Student: The target is the HTH-type transcriptional regulator yhjB from Alphaproteobacteria: MLDQVVESWHHPVELHPVMPKPVAGLTVSQERVALLTERQKDVMRMLADGLINKQIAHRLDISVATVKTHIAAAVRRMRAKNRIHAVAMLIRAEGGC

The starting antibody Fv is: VH: QITLKESGPTLVKPTQTLTLTCTFSGFSLSTGSNSVSWIRQPPGKALEWLASIYSFIPNSYNPSLKSRLTVTKDTSKNQVVLTMTNMDPVDTATYYCARKSTGPFDYWGQGTLVTVSS VL: DIQMTQSPSSLSTSVGDRVTITCRASQDIRGILAWYQQKPGKAPKLLIYDADKLESGVASRFSGSGSGTDFTFTISSLQPEDVATYFCQQWRDDPTTFGQGTKLEIK

Co-folded model of the target and the binder:
Amino acid sequence: MLDQVVESWHHPVELHPVMPKPVAGLTVSQERVALLTERQKDVMRMLADGLINKQIAHRLDISVATVKTHIAAAVRRMRAKNRIHAVAMLIRAEGGC
Amino acid sequence: QITLKESGPTLVKPTQTLTLTCTFSGFSLSTGSNSVSWIRQPPGKALEWLASIYSFIPNSYNPSLKSRLTVTKDTSKNQVVLTMTNMDPVDTATYYCARKSTGPFDYWGQGTLVTVSS
Amino acid sequence: DIQMTQSPSSLSTSVGDRVTITCRASQDIRGILAWYQQKPGKAPKLLIYDADKLESGVASRFSGSGSGTDFTFTISSLQPEDVATYFCQQWRDDPTTFGQGTKLEIK
């Protein structure tokens, strides 16, 4: 695939190599999860494993309010409809044996 | 119907490694929301949590025993395996596996008594 | 680690009596506490979660209360089938820890 297409694809932010490219062979869910920061992945994995906000806050040594902020940011970054959809995408991307 | 059952040796000699298997049904460790834990109870004493294994987050271990413990899972077989090295008579206990979803442990196996003796 | 201290360690009382068992956490656990019943040779059975919420299928004579560090478990009217050991668990932190238990007997 030609690299000049990748530069055009990054136009909204004008930063060609900053945005990660989709990796060939990934599902849509895997691509969306790849956009998350490591902290955001940690929070989403805890949600997917059934931890409640209070438990997540305690494990990360942060406030419940900050946990909610991380979840909202992750949902936006994944372009999920809501928290339930974001968790479903994470499960599809990382679940299954 | 959620069930769990522990299996493995009931008699172990000091210094040997204990391997126990938890076989469960009615839930999965590949889709989130569930975790399996190992808990032991020496005769007449308090329960002691050993380890937990999840779908997505790393295993957690009791810090006082962490150097001796390993848990693994086979999600296709609905099994969790506990390995505990360098067994000692003080490790004589009933060993349980238990499930939790979003709360504390709501389903338990029947337990297996492991005796550590020469 | 959060230590859980129960009292009393044993209790003998009569059918129909009110039973009260206490559990104290060494740190604030924000009501993230459970109560279990264990009969001889059996696995524990969850009775109460989140300090005061009754697990599905558990008799209404069982109840819990408290928050922070001080928690109470109550059997409003003791029945013969309630002879067991009862213990609390905090599950706010790893390692999750259990009280040493209260053995309940009938006179």

All structures and binding changes here are computed, and none is checked by experiment.

With each chain numbered sequentially, what does heavy S55H + F56Y do?

Tutor: Predicted binding is reduced. In the starting design, our baseline, both CDR-H2 residues make backbone hydrogen bonds to target Asp49, and heavy Phe56 lies against target Arg45, Ala48, Asp49, Leu90, Ile91, Glu94 and Gly95. A bulkier histidine or an added hydroxyl might crowd this site, but the variant cannot be placed reliably, and neither replacement can be singled out.

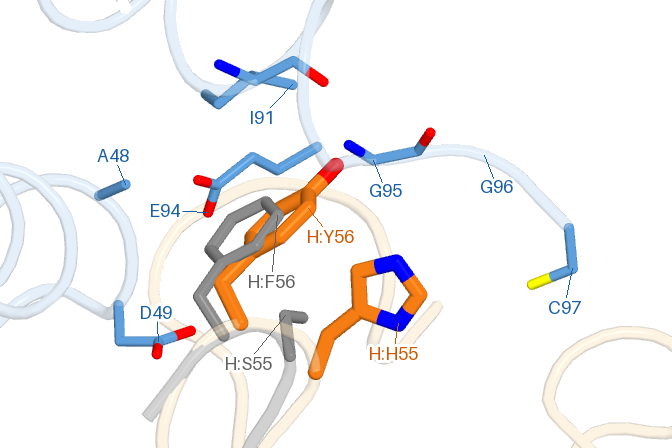
Heavy S55H + F56Y on the baseline pose near target Ala48, Asp49, Ile91 and Glu94, with old side chains gray, new ones orange and target residues blue. Dashes in these pictures mark polar contacts in a single prediction; the text counts only contacts that most of the models share.

Student: What about heavy S33G?

Tutor: It ranks about the same, so the baseline stays. This CDR-H1 position hydrogen-bonds to target Ala48, backbone to backbone. Glycine keeps that bond, which suggests the serine side chain adds little.

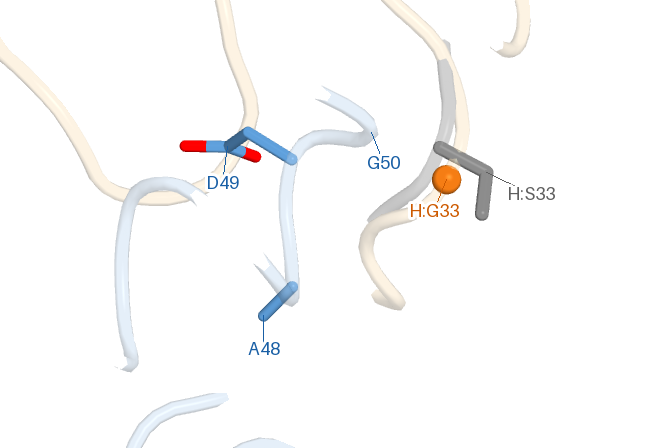
Heavy S33G beside target Ala48, Asp49 and Gly50.

Student: And heavy S33G + F56R?

Tutor: Computed binding goes down. Since S33G alone is neutral, the arginine is the likely cause. Its placement is uncertain, but a flexible, charged side chain is probably a poor substitute for a phenyl ring against target Leu90 and Ile91, even with target Glu94 nearby.

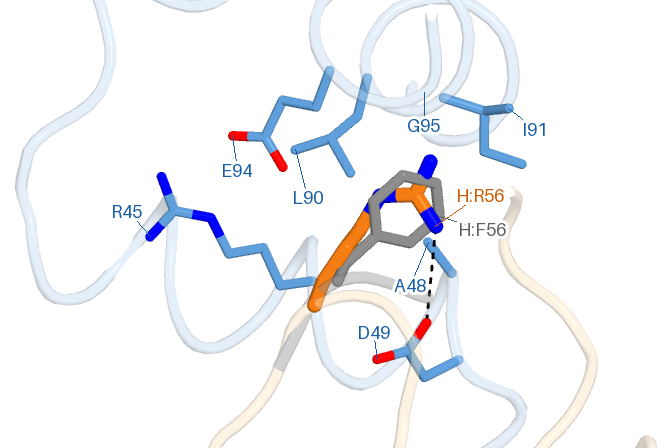
Heavy F56R among target Arg45, Leu90, Ile91 and Glu94.

Student: How does heavy S101Y + light D93H fare?

Tutor: It ranks worse. In the baseline, heavy Ser101 in CDR-H3 only grazes target Asp49 and Gly50, while light Asp93 in CDR-L3 rests against target His58. The variant adds bulk at one site and removes a negative charge at the other, and without a dependable pose, either could be responsible.

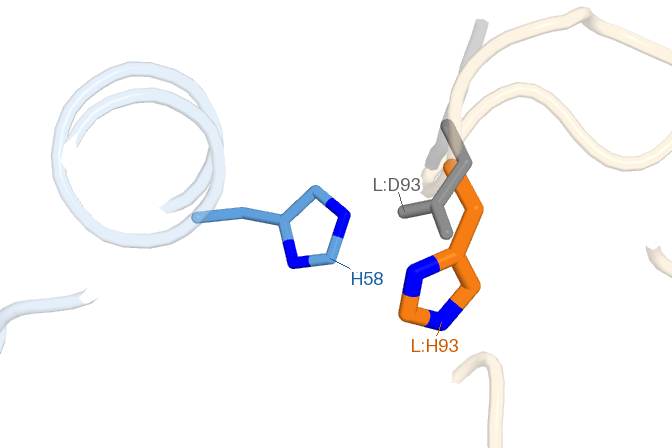
Light D93H on the baseline pose beside target His58.

Student: What happens with heavy F56P?

Tutor: The modelled interface deteriorates sharply, and no trustworthy pose emerges. Proline cannot cover the surface that phenylalanine does. It also restricts the backbone and lacks an amide hydrogen, so it may disturb the loop's bonding to target Asp49.

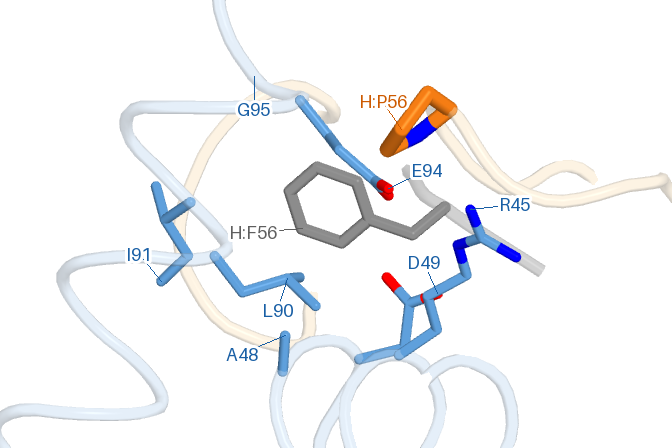
Heavy F56P on the baseline pose near target Asp49, Leu90 and Ile91.

Student: And next door, heavy I57F?

Tutor: Predicted binding is greatly reduced. Heavy Ile57 fits against target Arg45, Met46 and Leu51, and its backbone bonds to target Asp49. The new contacts are unresolved, but phenylalanine is also hydrophobic, so this spot seems to select for size and shape.

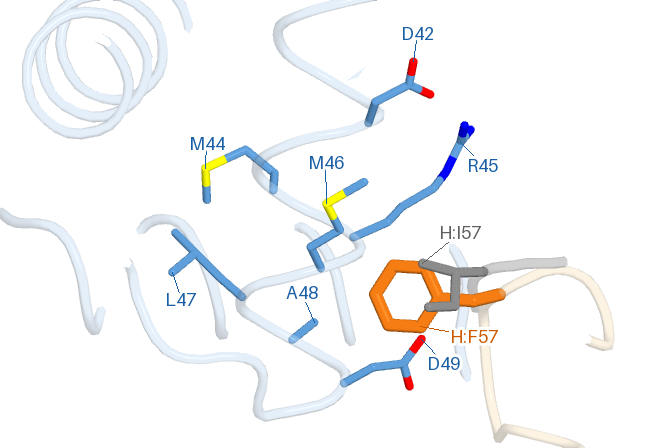
Heavy I57F on the baseline pose near target Arg45, Met46 and Asp49.

Student: What does heavy S101T + light D93H give?

Tutor: Computed binding falls, with no reliable geometry. Threonine is a much milder change than tyrosine, so suspicion turns to the shared loss of light Asp93 beside target His58. However, both variants also remove heavy Ser101, so the cause stays open.

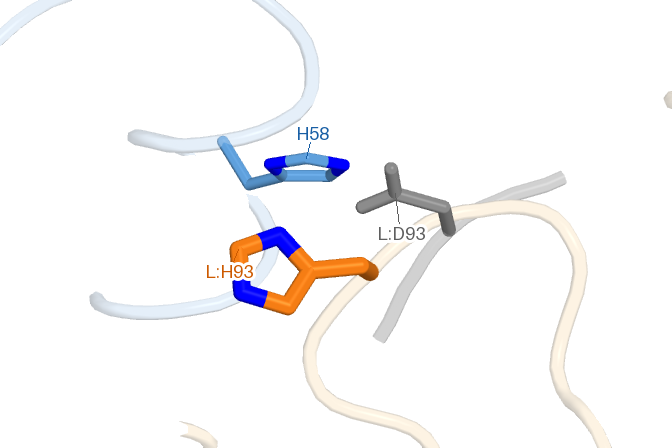
Light D93H with target His58.

Student: How about heavy Y54K?

Tutor: That ranks far worse. Heavy Tyr54 in CDR-H2 leans on target Asp49 and hydrogen-bonds to target Arg59. Lysine gives up the ring and hydroxyl and could bring a positive charge close to that arginine, although the model is too uncertain to show it.

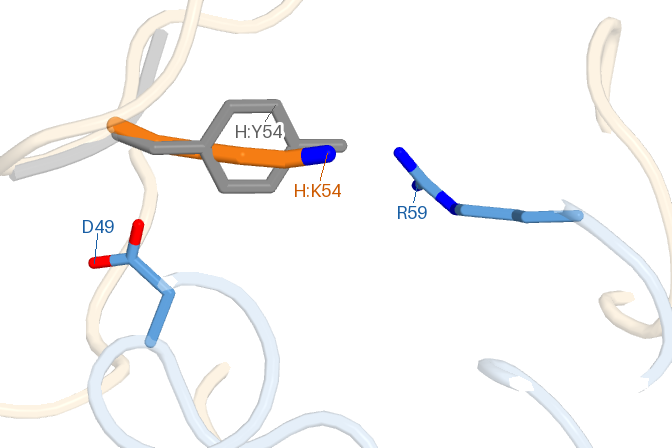
Heavy Y54K on the baseline pose with target Asp49 and Arg59.

Student: What does light R30L do?

Tutor: Predicted binding is improved, and this variant becomes the baseline. Light Arg30 in CDR-L1 has no consistent target contact, whereas leucine settles against target Lys54. It plausibly suits the lysine's hydrocarbon stem while removing a like charge from the neighborhood.

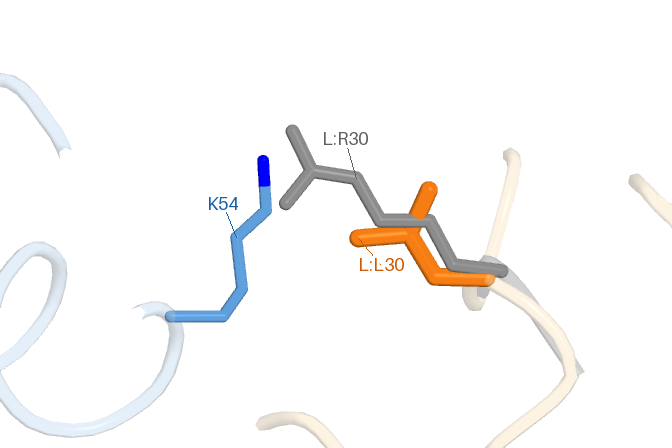
Light R30L beside target Lys54, with the old binder laid onto the new pose.

Student: And heavy T31I?

Tutor: Predicted binding is essentially unchanged, so threonine stays. Either residue at this CDR-H1 position only brushes target Ile91, and the extra hydrophobic surface apparently finds little use.

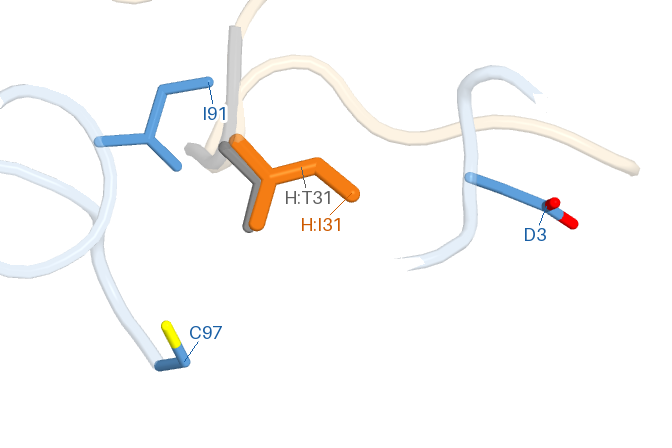
Heavy T31I with target Asp3, Ile91 and Cys97.

Student: What about heavy F56W?

Tutor: Computed binding drops steeply, and the variant has no well-defined pose. Tryptophan is aromatic, but its larger ring system may not fit where phenylalanine meets target Arg45, Leu90 and Ile91. Aromatic character alone appears insufficient.

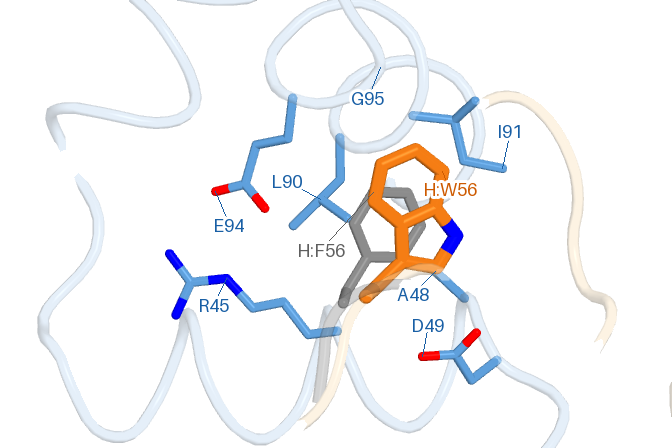
Heavy F56W among target Arg45, Leu90, Ile91 and Glu94.

Student: How does heavy G32V + I57Q compare?

Tutor: It ranks far worse. Heavy Gly32 in CDR-H1 skims target Ala48 and Asp49, and valine could strain the loop there. Glutamine would put a polar amide where heavy Ile57 meets target Met46 and Leu51. The prediction offers no firm structure, and the two effects cannot be separated.

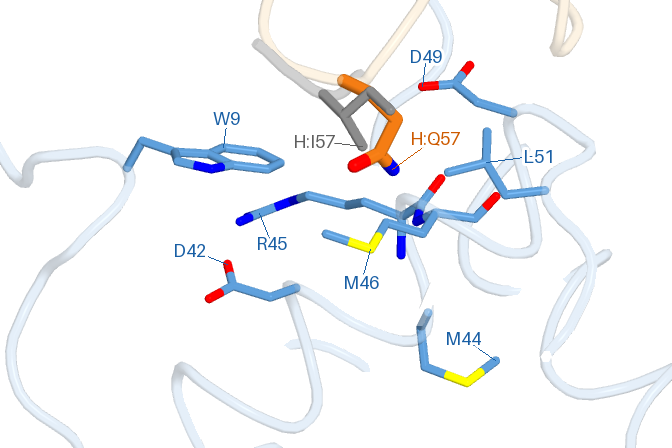
Heavy I57Q on the baseline pose near target Arg45, Met46 and Leu51.

Student: What does heavy S33G do on the current baseline?

Tutor: Computed binding again holds level, and serine is kept. The main-chain bond to target Ala48 persists, as it needs no side chain.

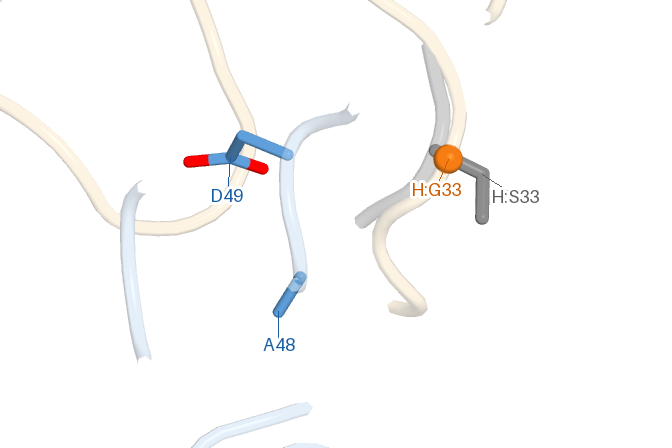
Heavy S33G beside target Ala48 and Asp49.

Student: And light R92L?

Tutor: The modelled interface improves greatly, so this replacement joins light R30L in the baseline. Light Arg92 in CDR-L3 lies against target Lys54, and leucine keeps that contact while also reaching target His58. Elsewhere, light Trp91 gains packing against target Ile52, and a backbone bond between heavy Ser30 and target Gly96 is lost. As at light position 30, trading positive charge for nonpolar surface near the target lysine seems to help.

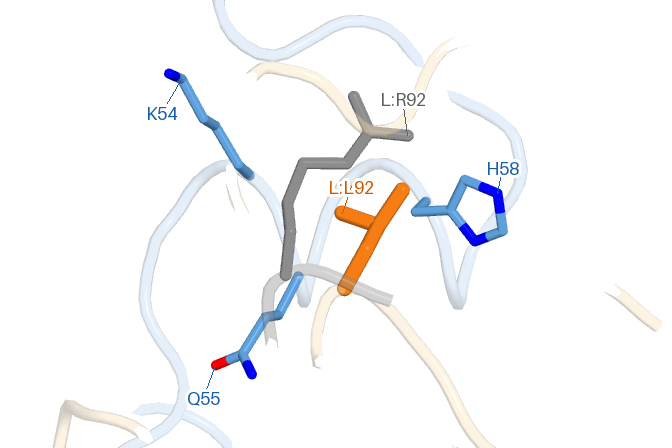
Light R92L with target Lys54, Gln55 and His58.

Student: What about light L92Q at the same position?

Tutor: Predicted binding is strongly reduced, so leucine stays. The binder adopts a different pose, where this residue makes a backbone hydrogen bond to target Arg77 instead of touching target Lys54 and His58. Glutamine is also uncharged, which suggests that leucine's nonpolar packing matters beyond the removal of arginine's charge.

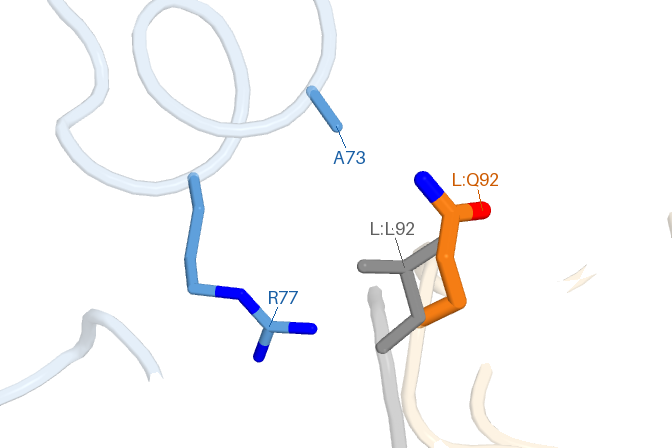
Light L92Q near target Ala73 and Arg77, with the old binder laid onto the new pose.

Student: What happens with heavy S33Y + N34R?

Tutor: Computed binding goes up, and both replacements enter the baseline. The pose shifts, with heavy Tyr33 keeping the backbone bond to target Ala48 and adding packing against target Val87. Heavy Asn34 has only a glancing contact with target Asp49, whereas the longer, positive arginine forms a salt bridge with target Glu14. Either new contact, or both, could explain the gain.

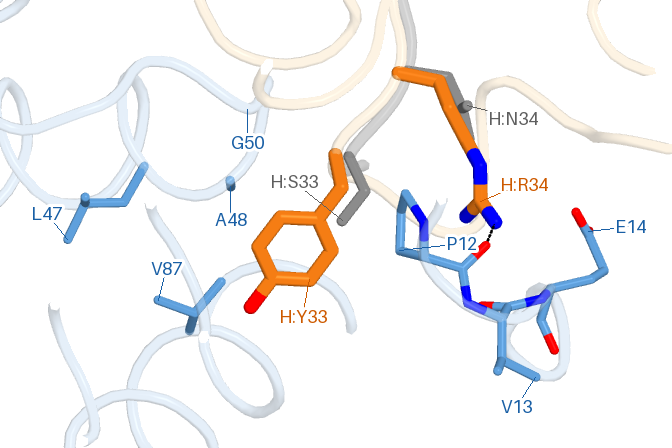
Heavy S33Y + N34R near target Glu14, Ala48 and Val87, with the old binder laid onto the new pose.

Student: And heavy G32Y?

Tutor: It ranks far worse and is not kept. Glycine and tyrosine alike make only marginal contact with target Ala48 and Ile91, while the pose shifts and heavy Tyr33 gains packing against target Ala48. These contacts do not explain the loss. The loop may need glycine's flexibility, which would also fit the variant containing heavy G32V.

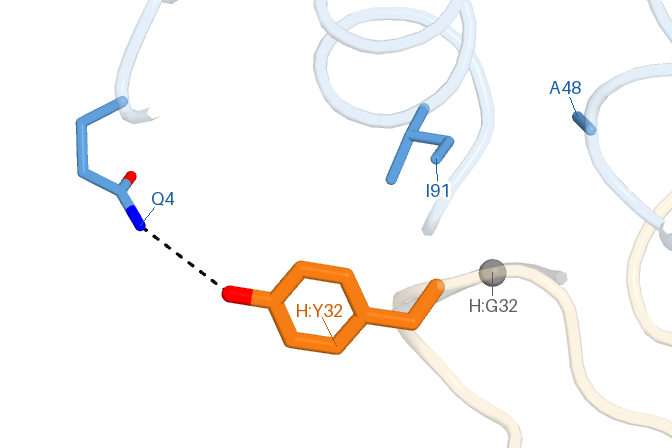
Heavy G32Y with target Gln4, Ala48 and Ile91.

Student: Which design ranks best overall?

Tutor: The one carrying heavy S33Y + N34R and light R30L + R92L. It ranks far better than the start, and its interface is predicted with confidence.

Its sequence is: VH: QITLKESGPTLVKPTQTLTLTCTFSGFSLSTGYRSVSWIRQPPGKALEWLASIYSFIPNSYNPSLKSRLTVTKDTSKNQVVLTMTNMDPVDTATYYCARKSTGPFDYWGQGTLVTVSS VL: DIQMTQSPSSLSTSVGDRVTITCRASQDILGILAWYQQKPGKAPKLLIYDADKLESGVASRFSGSGSGTDFTFTISSLQPEDVATYFCQQWLDDPTTFGQGTKLEIK

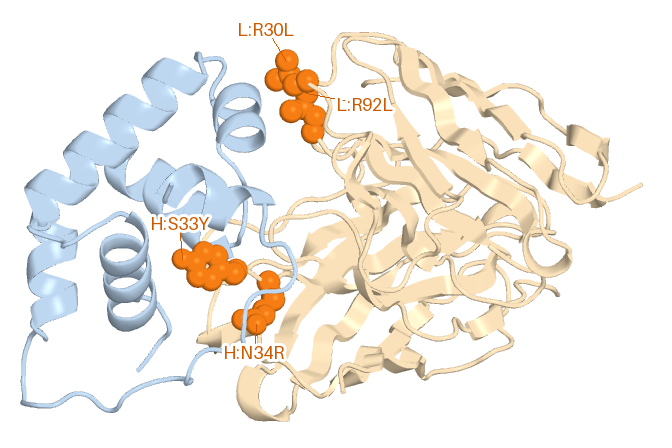
The whole final complex, with the target pale blue, the binder pale orange and side chains that differ from the start as orange spheres.

Student: What does this target want from a binder?

Tutor: The predictions favor a CDR-H2 built around target Asp49, with backbone bonds from heavy Ser55, Phe56 and Ile57. Phenylalanine suits the patch at target Leu90 and Ile91, isoleucine suits target Met46 and Leu51, and heavy Tyr54 supplies a hydrogen bond to target Arg59.

On the light chain, they favor leucines at positions 30 and 92 against target Lys54. Alongside, light Trp91 meets target Ile52 and Gln55, light Asp93 bonds to target His58, and light Asp94 pairs with target Arg59.

In CDR-H1, they favor heavy Tyr33 and Arg34 together, reaching target Val87 and Glu14, with glycine kept at heavy position 32. The final model also has heavy Ser101, Thr102 and Asp106 and light Tyr49 and Glu55 holding the target loop from Trp9 to Pro12, though no variant isolates their contribution.

The changes predicted to be worth avoiding are replacing heavy Phe56, even with another aromatic, putting a ring at heavy position 57 or lysine at heavy position 54, and adding bulk at heavy position 32. Near target Lys54, leucine ranks above arginine at both light positions and far above glutamine at light position 92.